# Mutating an antibody Fv against a polymerase nucleotidyl transferase domain-containing protein

The target is a polymerase nucleotidyl transferase domain-containing protein from the TACK group.

Target sequence: MELFRKATLLLRREGVLSIIFFGSRVIGKYKKDSDLDVLIIVRDEAKGLNFSESRIRFLKDTNIYLDTVIMTNTEFENNLALGTVLMGVSIAYCVTYDEINAYEKIENWSKEIRKYGAVLELPYGKFIVGRTIRKCKISFD

Starting antibody Fv, numbered sequentially along each chain: VH: EVQLVQSGAEVKKPGSSVKVSCKASGYTFTDYAMHWVRQAPGQGLEWIGEINPKSGTKKYNQKFKDRATLTVDKSTSTAYMELSSLRSEDTAVYYCARLSVENGQLYFDVWGQGTLVTVSS VL: DIQMTQSPSSVSASVGDRVTITCKASQSISNYLAWYQQKPGKSPKLLIYKANTLQSGVPSRFSDSGSGTDFTLTISSLQPEDFATYFCQQNLLFPYTFGGGTKVEIK

Structure prediction before any mutation:
């Protein structure tokens, strides 16, 4: 949780609409040096936002790589589908900043896709896509 | 045993439409998303879109959104891709491809044999 | 859209040669990359997914490296059956995009 707070404060800026953690650290199946996976949704006109300085700072402060996936809002809507990174997000996610109701959009989409019974195999286990095992919505101010 | 068999080659005039079929066998059709990809002669691959056969939900490459229509017939385990307002640059081999959902493989594990669509005056 | 730039467009090589193909994404795709092999008149065939994971039945002479934006496919000792066109693909987000392809030819 402290990692999520630190990352959120480093990533938040004008043009960012939502910040969503996912992957092994949200699932709770991670090693000390596991990456912190984050989805950053930006305004369509903010496509070119650069997070390199934030990623470098996070690595320096925590010794953990911040693995960022950046989408515009339009890309996010189009990627609520089988075959995208959002399949992995559907399994476990934590929203720490949200201007676009991404939490509810992911929740609703997860309910739709769990009916497939599709299995996603990750280094830390096998999961049914859309069968969310952990979700949270937290605000850091 | 898993197979995707596509309809035969077609020759079309500019301004017309084409509908390519893709019949699936050897697996539960509604358990896997179906994708369509094309390849112009001597060129790379271009993604057209995805259809979720269980819900009927469709996602399109924006380039094709106004001209492509993806459908399925669950009763025959067949997917269809229709492309309208054809132009010469639409001449390509059109593939259907199944998205793997087993063991976390998010890749095309089975492809149809391809359907050549030739658009000429 | 994420642009995938693949190089070279072709390479002439002999059996036993080491062949290296590069693929560059216009933005970070983490490790969401796959490599496909396509022989003339045939559909593409998956070689490597999630960068560094070989598809079952793919010879160990195929390997890849990279993450983020820069990726490399290597064939350590080219065999007669390896003369084909190779494509990279990002599978992070739609639209899926492919590299332009690299034709590996007999010299």
């Amino acid at each position: 949780m402290e990692l999520f707070r630190k990352a959120t404060l480093l990533l938040r800026r004008e043009g960012v609409l939502s910040i969503i953690f996912f992957g092994s650290r949200v699932i709770g199946k991670y090693k000390k040096d596991s990456d912190l996976d984050v989805l950053i949704i930006v305004r369509d006109e903010a496509k070119g936002l650069n997070f390199s300085e934030s990623r470098i700072r996070f690595l320096k402060d925590t010794n953990i790589y911040l693995d960022t996936v950046i989408m515009t809002n339009t890309e996010f809507e189009n990627n609520l589908a089988l075959g995208t990174v959002l399949m992995g997000v559907s399994i476990a996610y934590c929203v720490t900043y949200d201007e676009i109701n991404a939490y509810e959009k992911i929740e609703n989409w997860s309910k739709e896709i769990r009916k497939y019974g599709a299995v996603l195999e990750l280094p830390y286990g096998k999961f049914i896509v859309g069968r969310t095992i952990r979700k949270c919505k937290i605000s850091f101010d | 045993e898993v197979q995707l068999v596509q309809s035969g080659a077609e020759v079309k005039k500019p301004g017309s439409s084409v509908k390519v079929s893709c019949k699936a066998s050897g697996y539960t059709f509604t358990d896997y998303a179906m994708h369509w990809v094309r390849q112009a002669p001597g060129q790379g691959l271009e993604w057209i879109g995805e259809i979720n056969p269980k819900s009927g939900t469709k996602k399109y490459n924006q380039k094709f959104k106004d001209r492509a229509t993806l459908t399925v017939d669950k009763s025959t385990s067949t997917a269809y891709m229709e492309l309208s307002s054809l132009r010469s640059e639409d001449t390509a081999v059109y593939y259907c491809a199944r998205l793997s959902v087993e063991n976390g493989q998010l890749y095309f594990d089975v492809w149809g044999q391809g359907t050549l669509v030739t658009v000429s005056s | 859209d994420i642009q995938m730039t693949q190089s070279p467009s072709s390479v002439s090589a002999s059996v036993g040669d080491r062949v290296t193909i590069t693929c560059k994404a216009s933005q970070s795709i983490s490790n969401y990359l796959a490599w496909y092999q396509q022989k003339p008149g045939k559909s593409p065939k998956l070689l490597i997914y999630k960068a560094n994971t070989l598809q079952s039945g793919v010879p160990s002479r195929f390997s890849d490296s990279g993450s983020g934006t820069d990726f490399t496919l290597t064939i350590s000792s080219l065999q007669p059956e390896d003369f084909a066109t190779y494509f990279c693909q990002q599978n992070l987000l739609f639209p899926y995009t492919f590299g332009g392809g690299t034709k590996v030819e007999i010299k």

Every structure and every effect on binding described here is a computed prediction, not a measurement.

## Round 1: heavy K59Q/N103D

Gain, loss or no change from heavy K59Q/N103D? A predicted loss, so the starting design stays.

In CDR-H2, heavy Lys59 hydrogen-bonds to the backbone of target Glu77 and lies against target Asn78 and Ala81. Glutamine keeps only the Ala81 contact. In CDR-H3, heavy Asn103 rests against target Glu121, and aspartate puts a negative charge beside that acid. The lost bond, charge repulsion or both could be responsible.

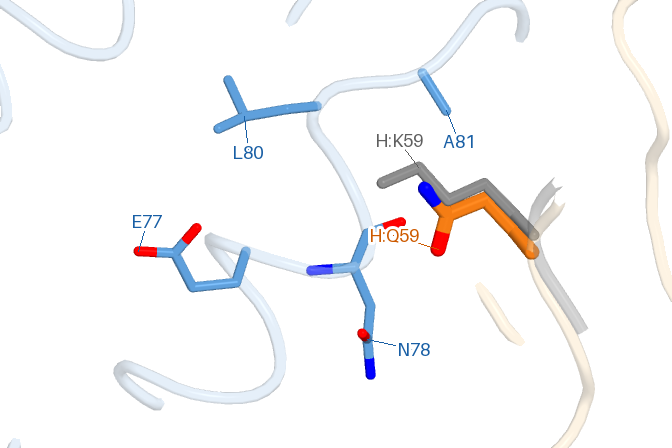
Heavy K59Q beside target Glu77, Asn78 and Ala81, with the old side chain gray, the new one orange and target residues blue. In every panel, a dashed line is a polar contact in that particular model; the text follows the consensus of the predictions, so the two can differ.

## Round 2: heavy A33S/G104D

What does heavy A33S/G104D do to the strength of the complex? It is predicted to weaken it, and the pair is dropped.

Heavy Ala33 in CDR-H1 sits against target Leu82, which the more polar serine only grazes. In CDR-H3, heavy Gly104 shares a backbone hydrogen bond with target Val119, whereas aspartate leans on target Leu122. This round cannot separate the two effects.

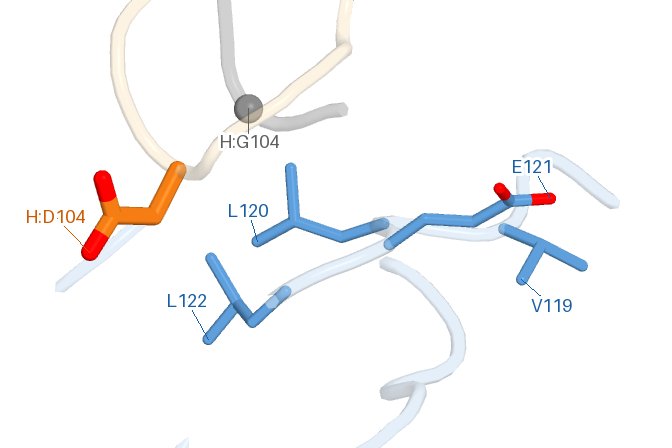
Heavy G104D beside target Val119, Leu120, Glu121 and Leu122.

## Round 3: heavy N103H

If we make heavy N103H, do we lose affinity? No, predicted affinity is about the same, and the mutation is not adopted.

Histidine gives up most of heavy Asn103's contact with target Glu121, which suggests that this contact contributes little.

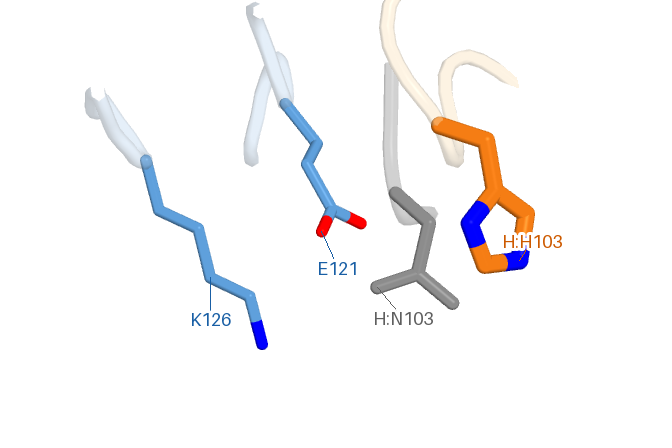
Heavy N103H with target Glu121 and Lys126.

## Round 4: light K50L

Does light K50L weaken or strengthen the binder's grip? Neither: the modelled grip is essentially unchanged, so lysine stays.

Light Lys50 in CDR-L2 donates a hydrogen bond to the backbone of target Glu121. Leucine's side chain cannot do so and finds no lasting contact, so the bond appears dispensable.

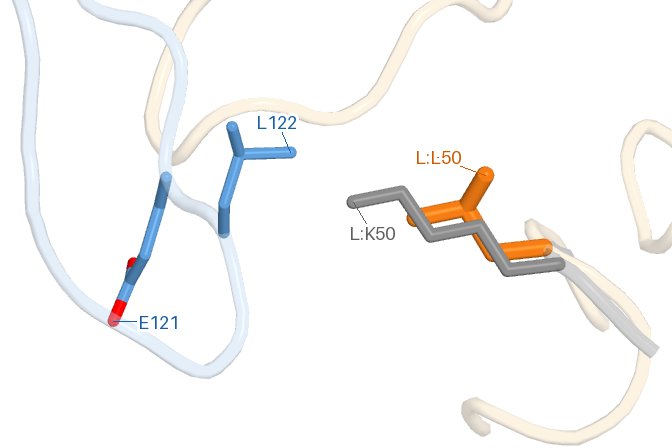
Light K50L with target Glu121 and Leu122.

## Round 5: heavy E50D/K54L

True or false: compared with the best design so far, heavy E50D/K54L changes binding very little? False; predicted binding deteriorates, and neither mutation is kept.

Both positions lie in CDR-H2. Heavy Glu50 rests against target Leu82, which the shorter aspartate hardly reaches. Heavy Leu54 contacts target Tyr116, as the lysine does. The lost reach is a plausible cause, but neither mutation is tested alone.

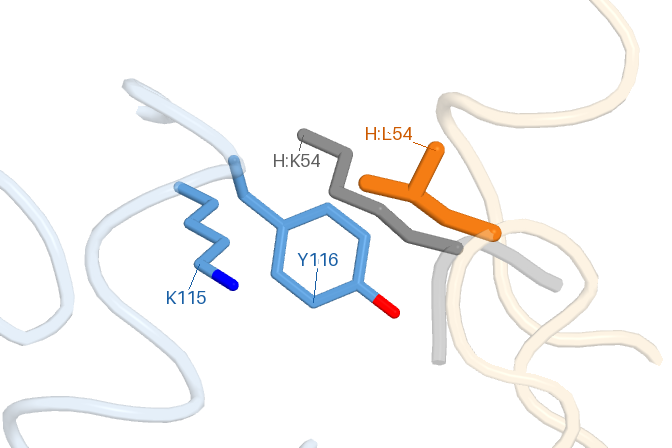
Heavy K54L beside target Lys115 and Tyr116.

## Round 6: light S30R

Consider light S30R. Does it raise, lower or preserve binding? It raises predicted binding and is carried forward.

Light Ser30 in CDR-L1 hydrogen-bonds to target Asp67. Arginine lies against target Phe22 and Asp67 and forms salt bridges with target Asp37 and Asp67. Its length and positive charge probably suit this acidic patch. Elsewhere, target Tyr116 loses its contacts with heavy Asn52 and Lys54 and gains a hydrogen bond with the backbone of heavy Asp31.

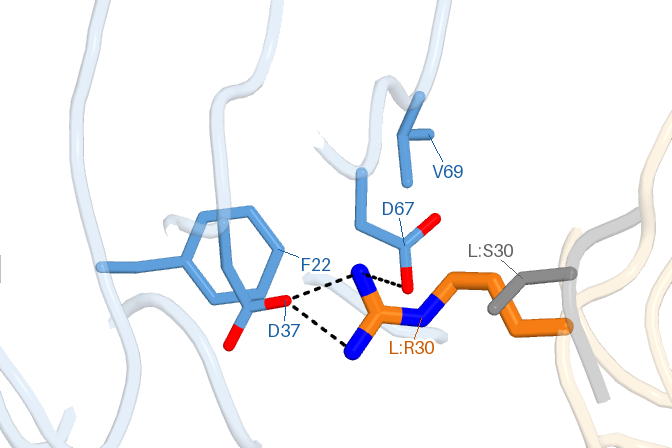
Light S30R with target Phe22, Asp37, Asp67 and Val69.

## Round 7: light F94Q

Gain, loss or no change from light F94Q? A large predicted loss, so phenylalanine stays.

Light Phe94 in CDR-L3 nestles against target Ala81 and Thr84, while its backbone hydrogen-bonds to target Asn79. With glutamine, the binder cannot be placed reliably on the target, so the new contacts are unknown. The ring may anchor the loop in a way that a flexible polar side chain cannot.

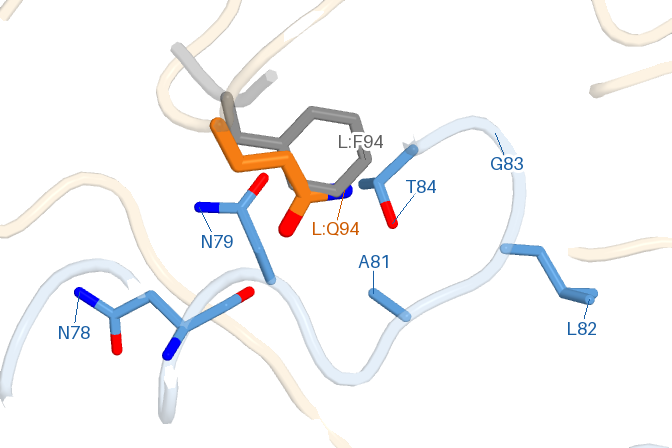
Light F94Q with target Asn79, Ala81, Gly83 and Thr84.

## Round 8: heavy A33S

What does heavy A33S alone do to the strength of the complex? It weakens the modelled complex and is discarded.

Heavy Ala33's contact with target Leu82 disappears, as do those of heavy Glu50 and Asn52. Target Tyr116 shifts from heavy Asp31 back to heavy Asn52 and Lys54. A hydroxyl seems a poor neighbour for the nonpolar leucine, which may also explain round 2.

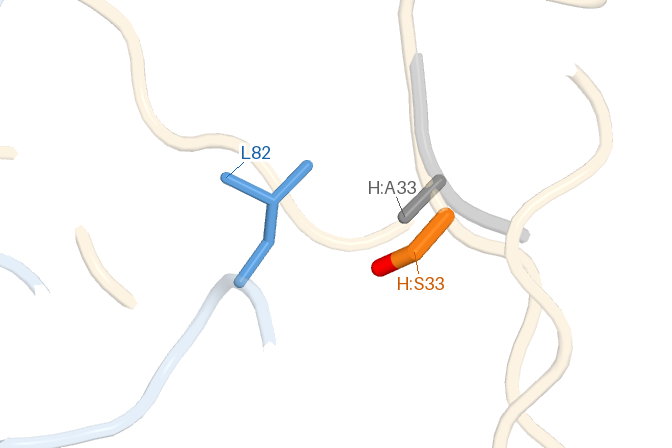
Heavy A33S with target Leu82.

## Round 9: heavy T57H/light R30Y

If we make heavy T57H/light R30Y, do we lose affinity? Yes, predicted affinity falls sharply, and both mutations are dropped.

Light Tyr30 touches target Asp67 and Val69 and hydrogen-bonds to the target backbone at Thr68 and Val69, but lacks the arginine's salt bridges. In CDR-H2, heavy Thr57 hydrogen-bonds to target Glu112, which histidine only brushes. Losing the charge pairing probably matters, though the heavy mutation may share the blame.

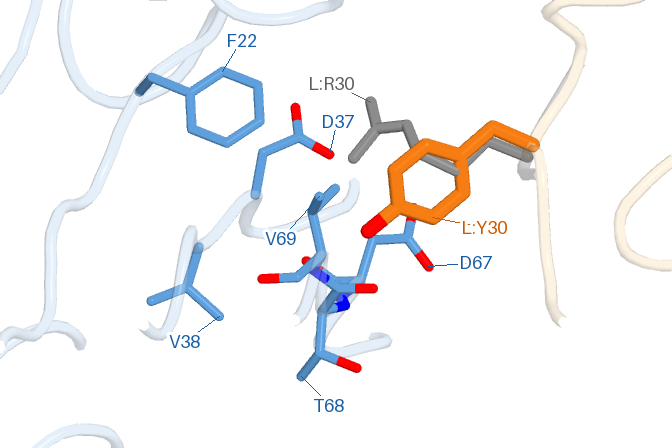
Light R30Y with target Phe22, Asp37, Asp67, Thr68 and Val69.

## Round 10: light L93F

Would light L93F loosen or tighten the grip on the target? It tightens the predicted grip and joins light S30R in the best design so far.

Light Leu93 in CDR-L3 contacts target Met71. Phenylalanine keeps that contact and extends to target Val69, Glu75 and Asn79, so the broader ring probably covers this surface better.

Other contacts shift too. Heavy Asn52 and Lys54 regain target Tyr116, and heavy Leu106 meets target Met87. Heavy Asn52 and Leu99 leave target Leu82, and light Tyr32 leaves target Val85.

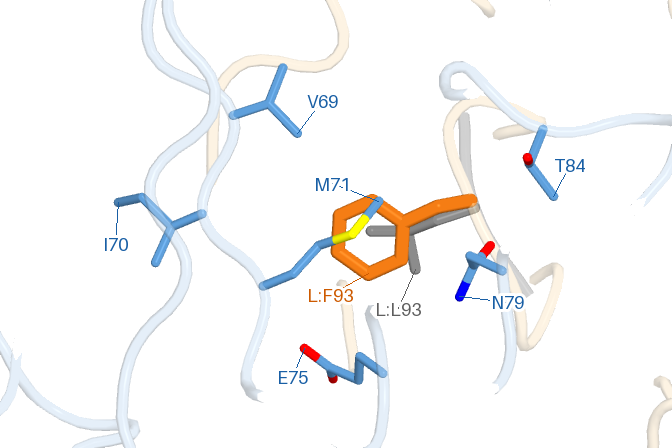
Light L93F with target Val69, Met71, Glu75 and Asn79.

## Round 11: heavy S55T/G104D

True or false: heavy S55T/G104D changes binding very little? True, as computed, and the pair is not adopted.

Neither serine nor threonine at heavy position 55 in CDR-H2 engages the target consistently. Heavy Asp104 again trades glycine's backbone bond with target Val119 for contact with target Leu122, while heavy Leu106 loses target Met87. These changes may roughly cancel.

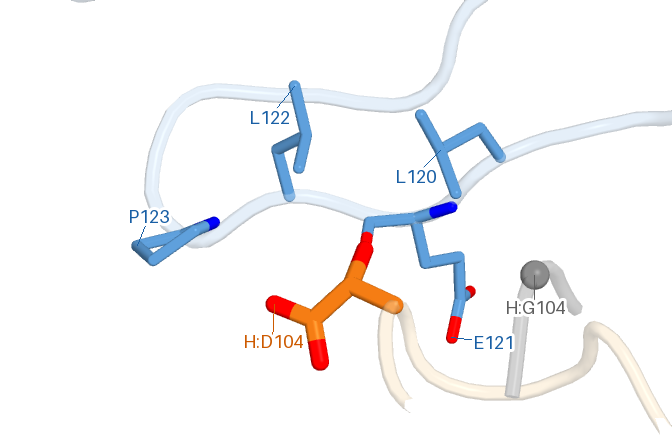
Heavy G104D with target Leu120, Glu121, Leu122 and Pro123, the old binder overlaid on the new pose.

## Round 12: heavy G104Y

Consider heavy G104Y. Does it raise, lower or preserve binding? It preserves predicted binding, and glycine stays.

The backbone bond to target Val119 is lost, while the tyrosine settles against target Met87 and Leu120. There appears to be room for a large side chain, whose nonpolar contacts may offset the missing bond.

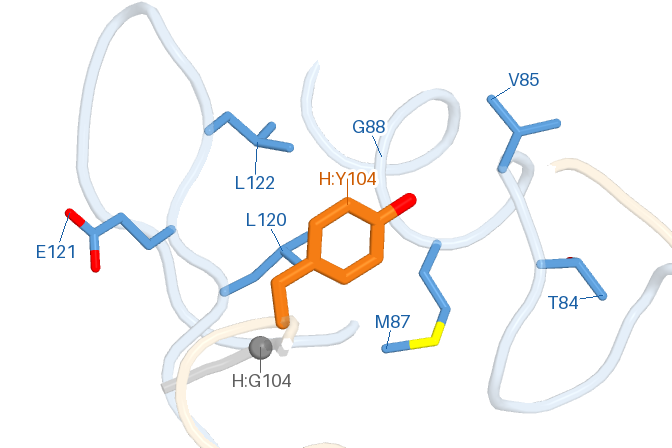
Heavy G104Y with target Met87, Leu120 and their neighbours.

## Round 13: light L92A/F93P

Gain, loss or no change from light L92A/F93P? A steep loss in predicted binding, so both are rejected.

In CDR-L3, light Ala92 retains the backbone hydrogen bond with target Val85 but loses leucine's side-chain contacts with target Val69 and Val85. Light Pro93 only skims target Met71 and Asn79, giving up phenylalanine's broad coverage. Light Asp1 also loses its backbone bond to target Glu75, and heavy Glu50 leaves target Leu82. Lost hydrophobic bulk is a likely cause, and proline may distort the loop, but each mutation's share is unknown.

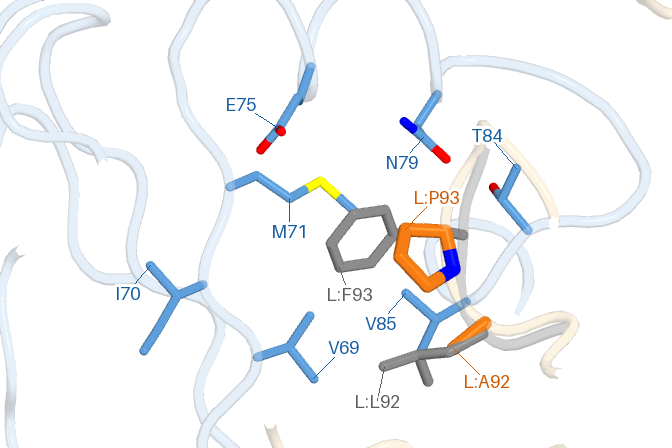
Light L92A/F93P with target Val69, Met71, Glu75, Asn79 and Val85.

## Round 14: heavy V101Y/light Q27F

What does heavy V101Y/light Q27F do to the strength of the complex? It is expected to weaken it, and neither is kept.

Heavy Val101 in CDR-H3 scarcely reaches target Ala118 and Val119, whereas tyrosine contacts target Leu82, Met87 and Ala118. In CDR-L1, light Gln27 hydrogen-bonds to the backbone of target Ile70, while phenylalanine instead rests on target Lys47. Light Phe94 also loses its packing against target Asn79. The losses may outweigh the added contacts, but the contacts alone do not reveal which mutation hurts.

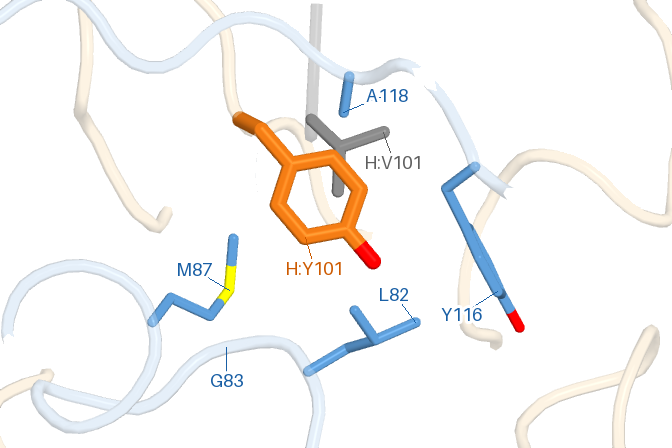
Heavy V101Y with target Leu82, Met87, Tyr116 and Ala118.

## Round 15: heavy N52V/G104D

If we make heavy N52V/G104D, do we lose affinity? No, we gain predicted affinity, and both are kept.

Heavy Asn52 in CDR-H2 touches target Tyr116. Valine holds that contact and adds target Leu82, which heavy Glu50 releases. Heavy Asp104 gives up glycine's backbone bond with target Val119 and lies against target Leu120 and Glu121. A nonpolar valine plausibly suits the leucine and tyrosine, and earlier pairs containing G104D bring no gain. Still, N52V is never tested alone, so the credit belongs to the pair.

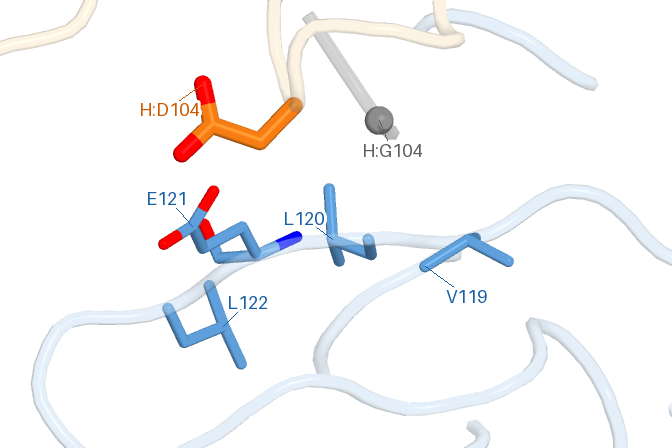
Heavy G104D with target Val119, Leu120, Glu121 and Leu122.

## Light S30R/L93F with heavy N52V/G104D

The best design overall carries these four mutations. It is predicted to bind far better than the start, and its interface is modelled with confidence.

Final sequence: VH: EVQLVQSGAEVKKPGSSVKVSCKASGYTFTDYAMHWVRQAPGQGLEWIGEIVPKSGTKKYNQKFKDRATLTVDKSTSTAYMELSSLRSEDTAVYYCARLSVENDQLYFDVWGQGTLVTVSS VL: DIQMTQSPSSVSASVGDRVTITCKASQSIRNYLAWYQQKPGKSPKLLIYKANTLQSGVPSRFSDSGSGTDFTLTISSLQPEDFATYFCQQNLFFPYTFGGGTKVEIK

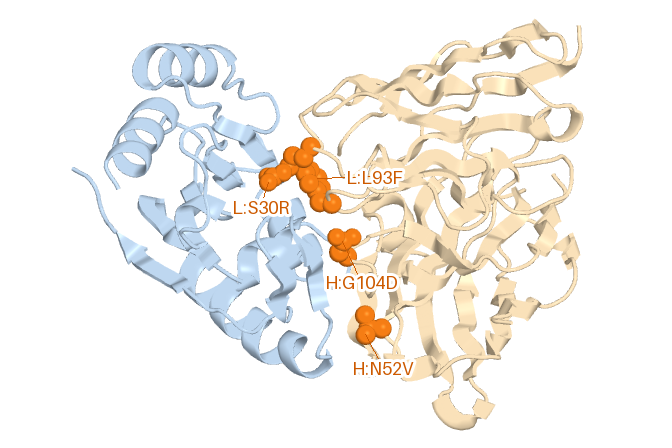
The whole final complex, with the target pale blue, the binder pale orange and the side chains that differ from the start as orange spheres.

## What this target wants from a binder

The predictions favor large hydrophobic side chains in CDR-L3. Light Leu92, Phe93 and Phe94 cover the target surface around Val69, Met71, Ala81 and Val85, backed by main-chain hydrogen bonds. They also favor a long, positive side chain, arginine, at light position 30, facing target Asp37 and Asp67.

On the heavy chain, they favor compact nonpolar residues near target Leu82: Ala33 and, together with Asp104, Val52. Heavy position 104 appears tolerant, and heavy His103 and light Leu50 make little difference.

They argue against glutamine at light 94, serine at heavy 33 and stripping bulk from light 92 and 93. Less certainly, because the evidence comes from paired mutations, they disfavor an acid at heavy 103, shortening heavy Glu50, and giving up the hydrogen bonds of heavy Thr57, heavy Lys59 and light Gln27.